Nanobody variants against the mRNA interferase RelE/StbE

Target sequence (bacterial RelE/StbE, possibly a single domain): MPFEILYHPDVKLYDLQNIDKKTREKIKNVIEKRLRVAPQHYGKPLRKTLKGYWKLRVGDYRVVFKISGDEIWILGIIHRKDVY

Starting binder, a nanobody (VHH): EVQLQASGGGLVQAGGSLRLSCAASRSISSFARMGWYRQAPGKQRELVASILAGGITIYPDSVKGRFAISRDNAENTVYLQMNSLKPEDTAVYYCNTAGDRGEEFWGQGTQVTVSS

Here is the predicted structure of the unmutated complex.
């Protein structure tokens, strides 16, 4: 069964609004196509000590997500140069 | 349900500092993203800082380098350290969090007033 992709409200309200429409669509398309079927193949663990949290690179952006059962929560979409 | 209590606002002169606190009614270690927003009169609420799981922080350019968000899981509290304050930072500041299922919880606002 493919995973259900859910977006954190702050991703919709802030993260995506700060990205141009064309890039937004590209990022959402990659999320939907890759993470729905193989999140652990395309993603990498965010930190080895922080279980359940993952990252995926899409162009200049890092997508932070959590896998919970059959759901994937998109928690942040952040330009790589702003990641600290 | 999570209850959030923001505090630490007040009147400060330009160039000064304030530290805001957002205390949660339960453990914050399970929250994937916590943040601070502000709203000045006549303006839309805007993000000031976010902290994600793993310690990733997000700041808009208007506060980058002056504000720092942090979390203390033992105290169930998120902090916003505000340095080099400007009159333009005058606003009501709100903290928020969301649970694993995207539930949003917002604290009451705390007023920050920066005088010239």
């Amino acid at each position: 069964m493919p995973f259900e992709i859910l977006y954190h409200p702050d991703v919709k309200l802030y993260d995506l609004q700060n990205i141009d429409k064309k890039t937004r669509e590209k990022i959402k398309n990659v999320i939907e196509k890759r993470l729905r079927v193989a999140p652990q193949h395309y993603g990498k663990p965010l930190r080895k000590t922080l279980k359940g949290y993952w990252k995926l690179r899409v162009g200049d952006y890092r997508v932070v997500f959590k896998i919970s059962g059959d759901e994937i929560w998109i928690l942040g979409i952040i330009h790589r140069k702003d990641v600290y | 349900e999570v209850q959030l209590q923001a505090s630490g606002g007040g009147l400060v002169q330009a160039g000064g500092s304030l530290r805001l606190s957002c205390a949660a009614s339960r453990s914050i270690s399970s929250f994937a993203r916590m943040g601070w927003y502000r709203q000045a009169p006549g303006k839309q609420r805007e993000l000031v800082a976010s902290i994600l799981a793993g310690g990733i922080t997000i700041y808009p350019d208007s506060v980058k380098g002056r504000f720092a968000i942090s979390r203390d899981n033992a105290e169930n509290t998120v902090y916003l350290q505000m340095n080099s304050l400007k009159p333009e930072d005058t606003a009501v500041y709100y903290c928020n969090t969301a649970g694993d299922r995207g539930e949003e919880f917002w604290g009451q606002g705390t007023q920050v007033t920066v005088s010239s």

The site covered a stretch of the target's strands, including Tyr53, Val64, Lys66, Ser68, Glu71, Trp73, Leu75 and Ile78. Beside them lay helical residues such as Pro9, Asp10, Tyr14, Asp15 and Asp82, and the loop residues His8, Leu46, Arg47 and Leu50. The starting binder reached this surface with its CDR loops and part of its framework.

All structures were computer models, and all effects on binding were predicted from them rather than measured. Residues are numbered sequentially along each chain, not by an antibody scheme. Substitutions were always in the binder, and each variant was made from and compared with the parent, the best design up to that point.

1. R33L replaced a CDR1 arginine that lay against target His8 and Asp10, formed a salt bridge with Asp15 and hydrogen-bonded to the Leu75 backbone. The variant was predicted to underperform the parent by a wide margin. No reliable binding arrangement emerged. Leucine has neither a charge nor a side-chain hydrogen-bond donor, so it probably left this acidic patch without a partner.

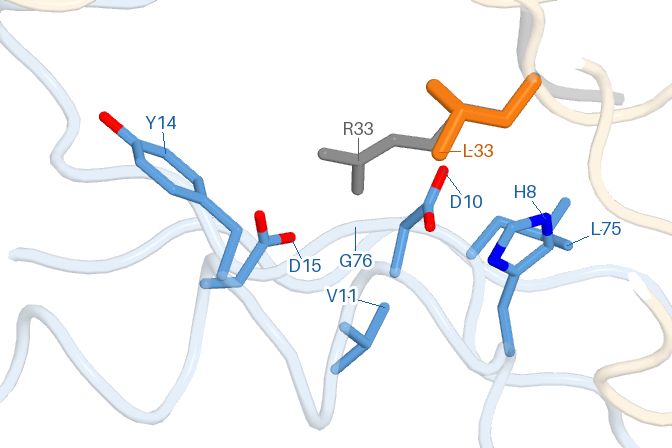
R33L overlaid on the parent's pose near target Asp10, Asp15 and Leu75, with the old side chain gray, the new one orange and target residues blue. Only one of the repeated predictions is pictured each time, with dashes for its possible hydrogen bonds; the text counts only contacts that most of the models share.

2. R33H changed the same arginine, and G54R replaced a CDR2 glycine whose backbone hydrogen-bonded to target Arg47. The pair was predicted to be strongly destabilizing for binding. Again the model could not place the binder with confidence. Histidine is shorter than arginine and mostly neutral, while the new Arg54 may have been repelled by target Arg47. Their effects could not be separated.

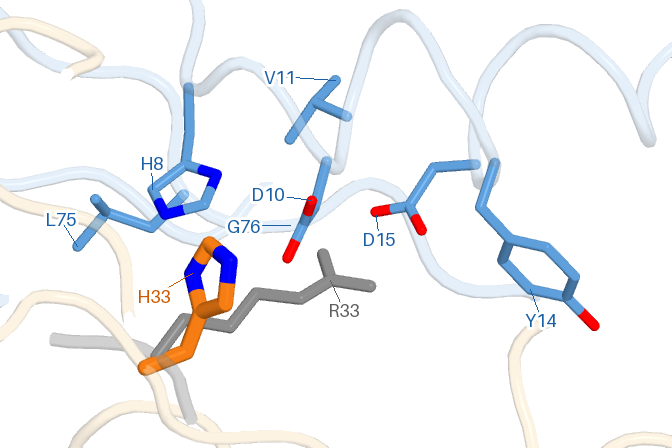
R33H overlaid on the parent's pose, with target His8, Asp10, Asp15 and Leu75.

3. A53I enlarged a CDR2 residue resting on target Tyr53, and D100N removed the charge from a CDR3 residue whose backbone hydrogen-bonded to target Trp73. The complex was expected to form more readily, and this variant became the parent. Both contacts persisted, and binder Pro60 now met target Tyr14. Isoleucine may have covered the Tyr53 ring better, or losing a negative charge in the region of target Glu71 may have helped.

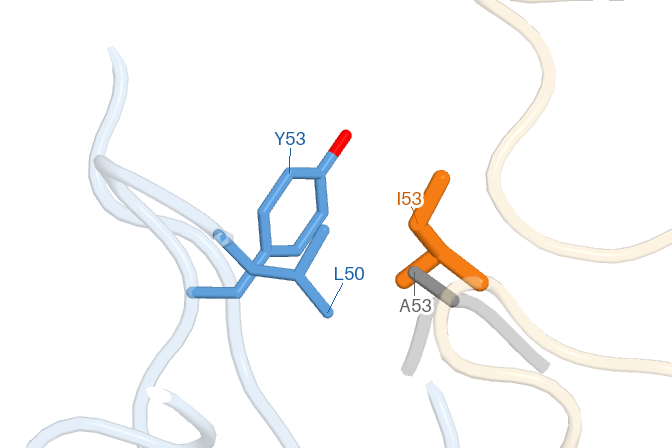
A53I with target Leu50 and Tyr53.

4. A98S added a hydroxyl to a CDR3 alanine that sat against target His8 and Pro9. The result was a predicted loss of affinity. Ser98 hydrogen-bonded to His8 but left Pro9. Elsewhere the binder gained contacts, including a hydrogen bond from Asn100 to target Tyr53, but Gly54 lost its bond to target Arg47, and Ile58 and Pro60 came off target Tyr14. In this parent, the rearrangement apparently cost more than the new bonds repaid.

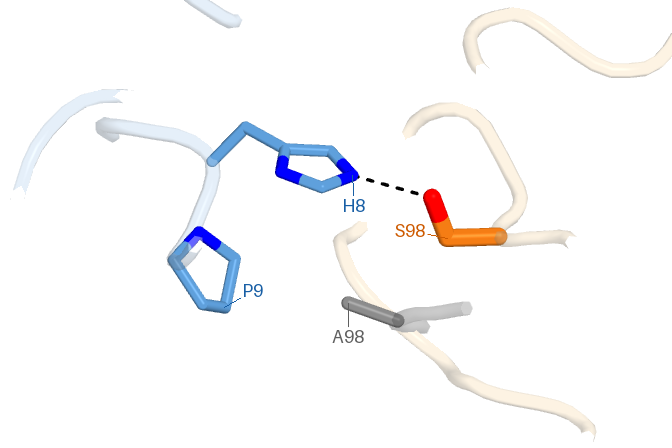
A98S with target His8 and Pro9.

5. N100Y and E104A both altered CDR3, where Asn100 had a backbone hydrogen bond to target Trp73 and Glu104 lay against target Pro9. In the prediction the binder held the target more firmly, and both substitutions were carried forward. The pose shifted, and Tyr100 spread across target Lys66, Ser68, Trp73 and Leu75, hydrogen-bonding to Ser68. Ala104 made no lasting contact, and binder Gly54 lost its bond to target Arg47. A broad ring with a polar tip plausibly suited this mixed strand surface, although removing Glu104 or the shift itself may also have contributed.

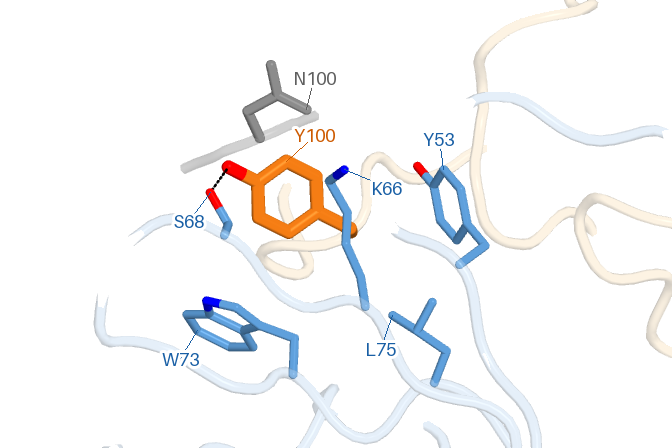
N100Y with target Lys66, Ser68, Trp73 and Leu75, the old binder overlaid on the new pose.

6. L52R put a positive charge in place of a CDR2 leucine that contacted target Val64. The variant was computed to fall far short of the parent. Arg52 took over the salt bridge to target Asp15 and the hydrogen bond to the Leu75 backbone, both of which binder Arg33 lost. Binder Tyr37 also lost its hydrogen bond to target Asp10. The second arginine seemed to compete for partners that were already satisfied, while giving up a hydrophobic contact.

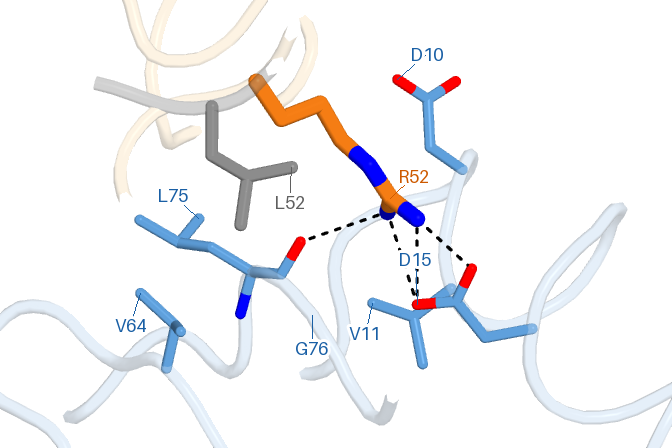
L52R with target Asp10, Asp15, Val64 and Leu75.

7. A98S was tested in the current parent, where Ala98 only grazed target His8. It was predicted to be stabilizing for binding, and the variant became the parent. Ser98 hydrogen-bonded to His8, and the only contact lost was between binder Ile53 and target Thr49. Unlike in variant 4, the alanine had little packing to give up and the rest of the interface scarcely changed, which may explain why the same substitution fared differently.

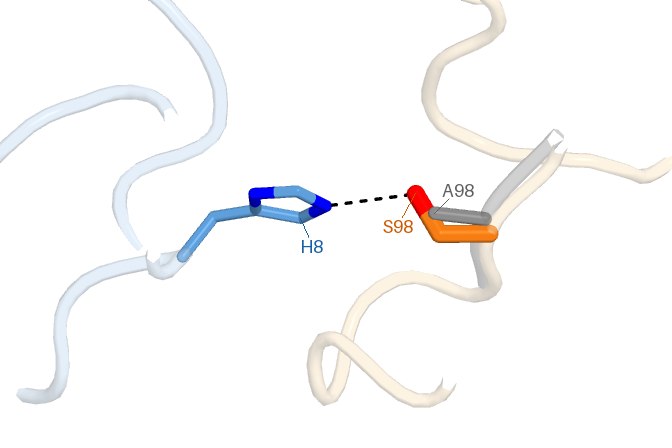
A98S with target His8.

8. I53G removed the side chain lying on target Leu50 and Tyr53, while Y100N replaced the ring spanning target Lys66, Ser68, Trp73 and Leu75. The complex was expected to form much less readily. Gly53 hardly reached Tyr53, and Asn100 kept only Trp73. Small gains elsewhere apparently could not make up for thinning both patches, though the share of each was unknown.

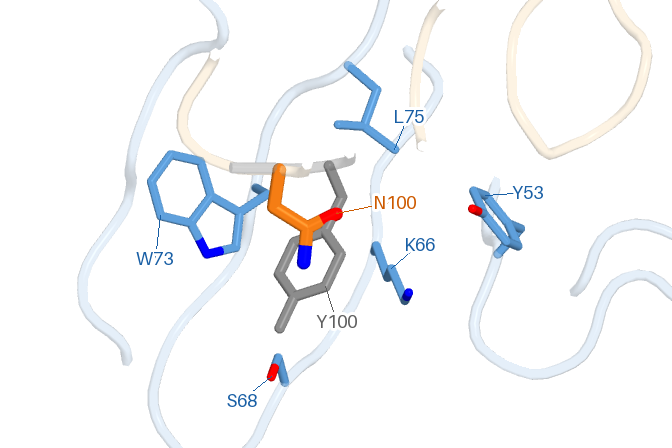
Y100N with target Lys66, Ser68, Trp73 and Leu75.

9. A32W placed a bulky ring at a CDR1 position where alanine touched target Leu75. A large loss of affinity was predicted. Trp32 reached target Tyr53 and Val64 as well as Leu75, so the contacts alone did not explain the result. The ring may have been too large to fit without strain.

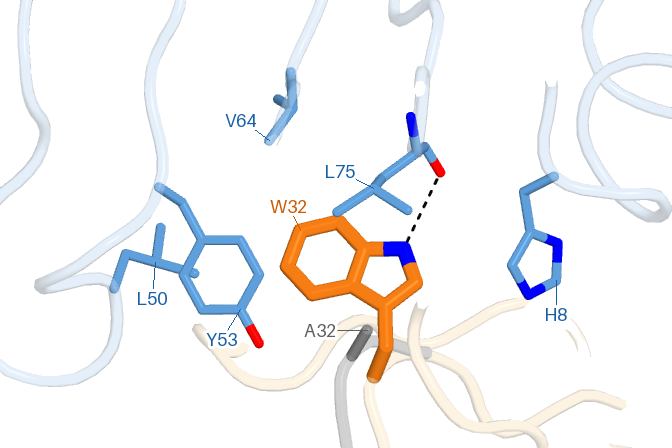
A32W with target Tyr53, Val64 and Leu75.

10. R33F replaced the arginine that by now formed salt bridges with both target Asp10 and Asp15, besides its hydrogen bond to the Leu75 backbone. The binder was predicted to hold the target far less firmly. The model settled on no dependable pose. As with leucine and histidine, the likely problem was the absence of a long, positively charged hydrogen-bond donor, for which aromatic bulk was no substitute.

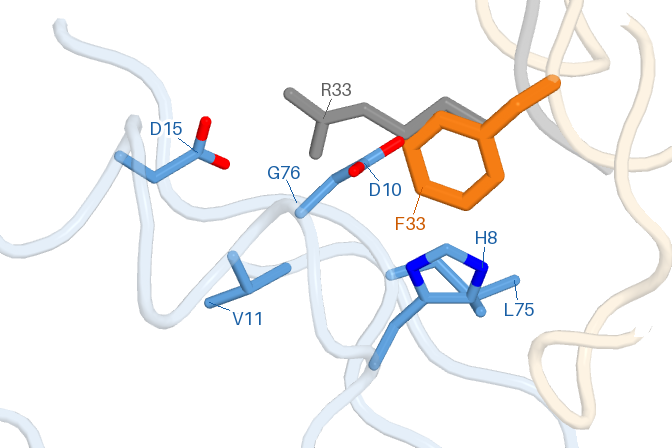
R33F with target Asp10, Asp15 and Leu75.

11. I58T changed a CDR2 residue resting on target Ile78, and Y100L changed the tyrosine that covered the strands and hydrogen-bonded to target Ser68. The variant greatly underperformed the parent in the prediction. Thr58 still met Ile78, but Leu100 touched only Trp73. Binder Arg33 also lost its salt bridge to target Asp10, and Ser98 its bond to target His8. Leucine probably lacked tyrosine's reach and hydroxyl, although the more polar Thr58 may have added to the loss.

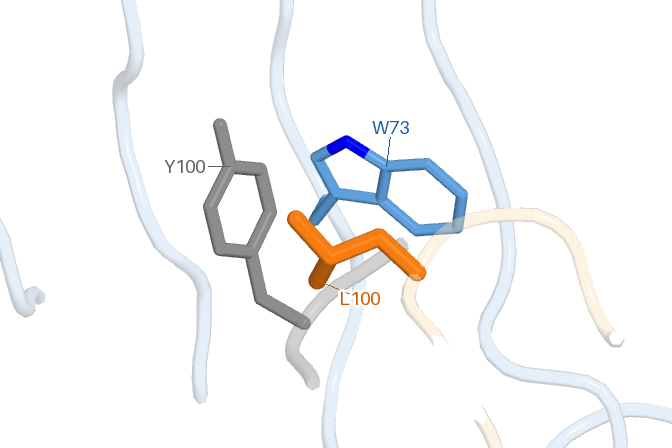
Y100L with target Trp73, the old binder overlaid on the new pose.

12. G102H added a side chain to a CDR3 glycine that just brushed target His8 and Pro9. It was computed to be destabilizing for binding. His102 found no consistent partner, though binder Ile56 gained a contact with target Val83. The contacts offered little explanation, but the loop may have relied on glycine's flexibility.

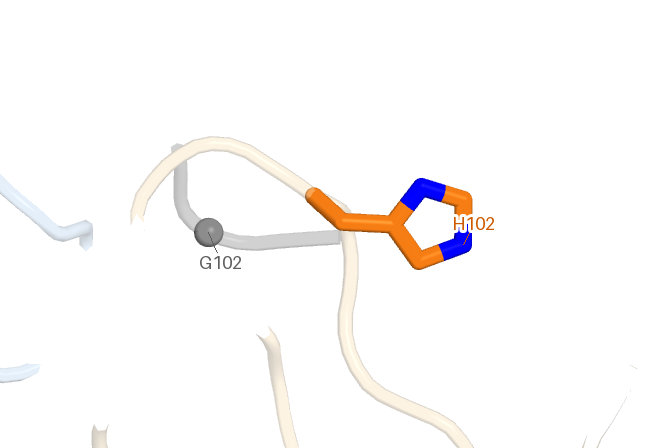
G102H, the old binder overlaid on the new pose, with no target residue close enough to be drawn.

13. I53F and I56H brought rings into CDR2, where Ile53 lay on target Leu50 and Tyr53, and Ile56 on target Ile78. The complex was expected to form far less readily. Phe53 kept the same partners, while His56 touched target Leu46, Arg62, Val64, Ile78 and Val83 and hydrogen-bonded to Arg62. The wider contact did not account for the outcome. Crowding by either ring, or burial of polar histidine among hydrophobic side chains, could have been responsible.

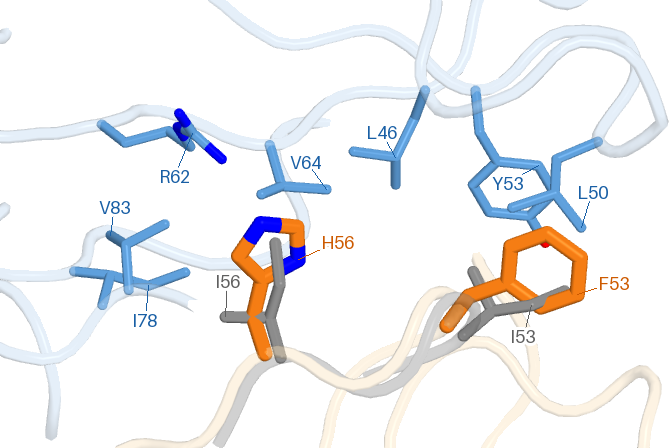
I53F and I56H with target Leu46, Leu50, Tyr53, Arg62, Val64 and Ile78.

14. I58E introduced a negative charge at the isoleucine contacting target Ile78. This gave a predicted affinity loss. Glu58 still lay against Ile78 but came close to target Asp15, and binder Tyr37 no longer packed against target Asp10. Repulsion between the neighboring carboxylates was the likely cause.

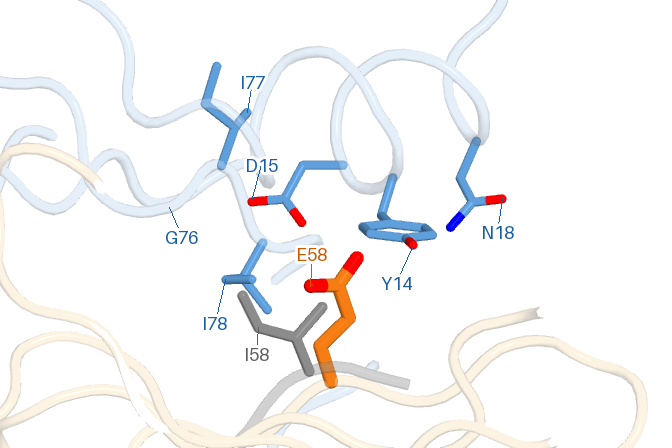
I58E with target Asp15, Asn18 and Ile78.

15. G54N replaced a glycine that skimmed target Leu46, Arg47 and Leu50, and S98D replaced the serine hydrogen-bonded to target His8. The modelled binder held the target much less firmly. Asn54 rested on Leu46, and Asp98 touched His8 without the hydrogen bond. Binder Tyr100 also lost target Lys66 and its bond to Ser68. Aspartate may have been unwelcome near the target's acidic patch, or asparagine may have disturbed the CDR2 turn.

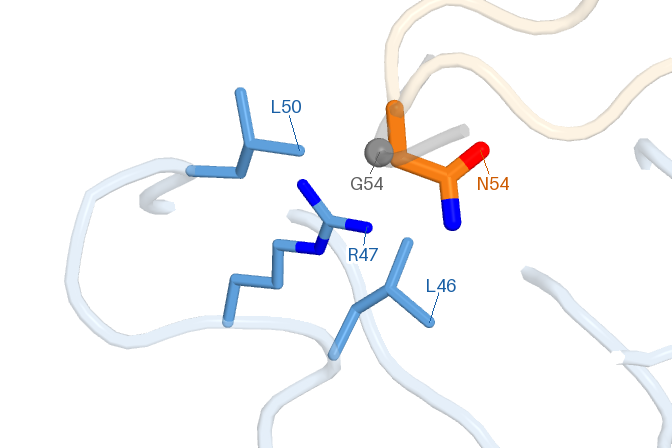
G54N with target Leu46, Arg47 and Leu50.

16. G54P changed the same glycine beside the target loop, and I58Y enlarged the residue on target Ile78. The variant was predicted to perform far below the parent. Pro54 settled against target Leu46, Arg47 and Leu50, while Tyr58 touched target Ile78 and Asp82 and hydrogen-bonded to Asn18. However, binder Ile56 came off Ile78, and Tyr37 lost its packing on target Asp10. A rigid proline or a bulky tyrosine could each have distorted CDR2.

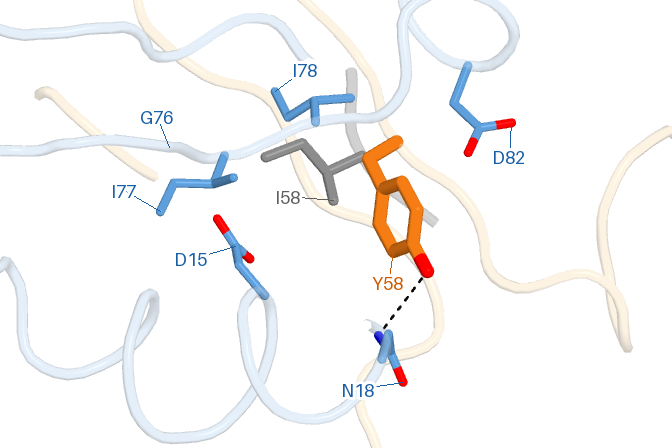
I58Y with target Asn18, Ile78 and Asp82.

17. R101S shortened a CDR3 arginine that formed a salt bridge with target Glu71 and lay against Trp73. It was predicted to be about neutral for binding, and the parent was retained. Ser101 kept the Trp73 contact without the salt bridge. That charge pair evidently added little, perhaps because it was exposed to water.

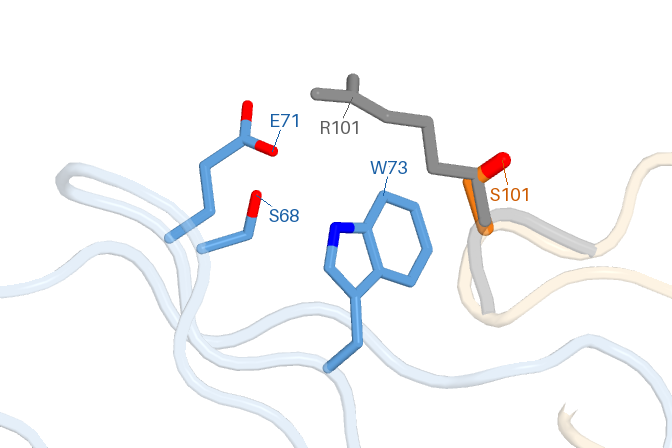
R101S with target Ser68, Glu71 and Trp73.

18. S98H replaced the hydrogen-bond partner of target His8, and Y100N replaced the ring over target Lys66, Ser68, Trp73 and Leu75. The complex was expected to form much less readily. His98 lay against target His8 and Pro9 with no hydrogen bond, Asn100 scarcely reached Trp73, and binder Arg101 lost its hold on that tryptophan. CDR3 had given up both polar bonds and broad packing, and either loss could have mattered.

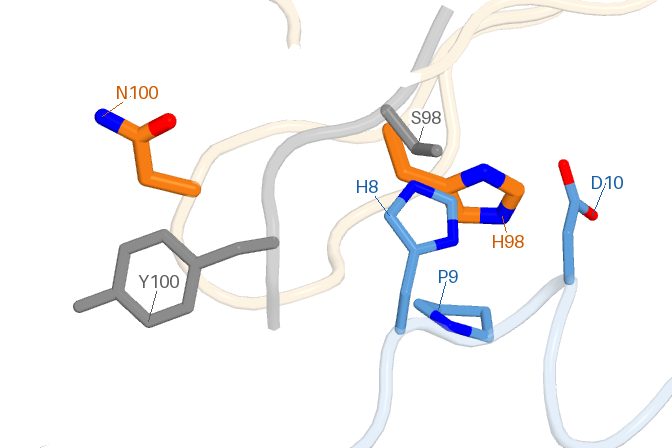
The S98H and Y100N variant with target His8, Pro9 and Asp10, the old binder overlaid on the new pose.

The best design overall was variant 7, which carried A53I, A98S, D100Y and E104A relative to the start. It was predicted to bind far better than the starting binder, and its interface was modelled with confidence.

Final sequence: EVQLQASGGGLVQAGGSLRLSCAASRSISSFARMGWYRQAPGKQRELVASILIGGITIYPDSVKGRFAISRDNAENTVYLQMNSLKPEDTAVYYCNTSGYRGEAFWGQGTQVTVSS

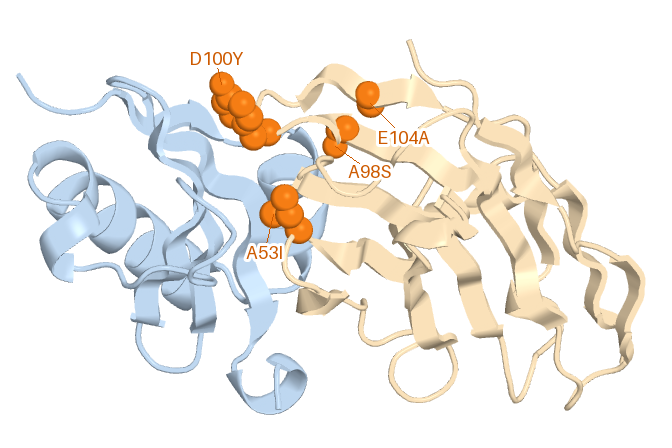
The final complex, with the target pale blue, the binder pale orange and side chains that differ from the start as orange spheres.

Above all, the predictions favored arginine at binder position 33, paired with target Asp10, Asp15 and the Leu75 backbone. They also favored tyrosine at 100, lying across the strands and bonded to target Ser68. Every variant that removed it fared much worse, although each carried a second substitution. Serine at 98 supplied a useful bond to target His8, but helped only in the parent with the shifted pose.

Around these, the preferred side chains were modest and hydrophobic: binder Ala32 on target Leu75, Leu52 on target Val64, Ile53 on target Leu50 and Tyr53, and Ile56 and Ile58 on target Ile78. In the framework, Tyr37 met target Asp10 and Tyr14, Leu47 met target Tyr14, and Lys64 paired with target Asp82, though none was varied. Position 101 tolerated the loss of its charge.

The predictions argued against a competing arginine at binder position 52, an acid at 58 and a bulky ring at 32. They also argued against replacing Gly102 and, less certainly, against replacing Gly54 or adding rings to CDR2, which were tested only in pairs. Larger side chains often touched more of this target without improving predicted binding.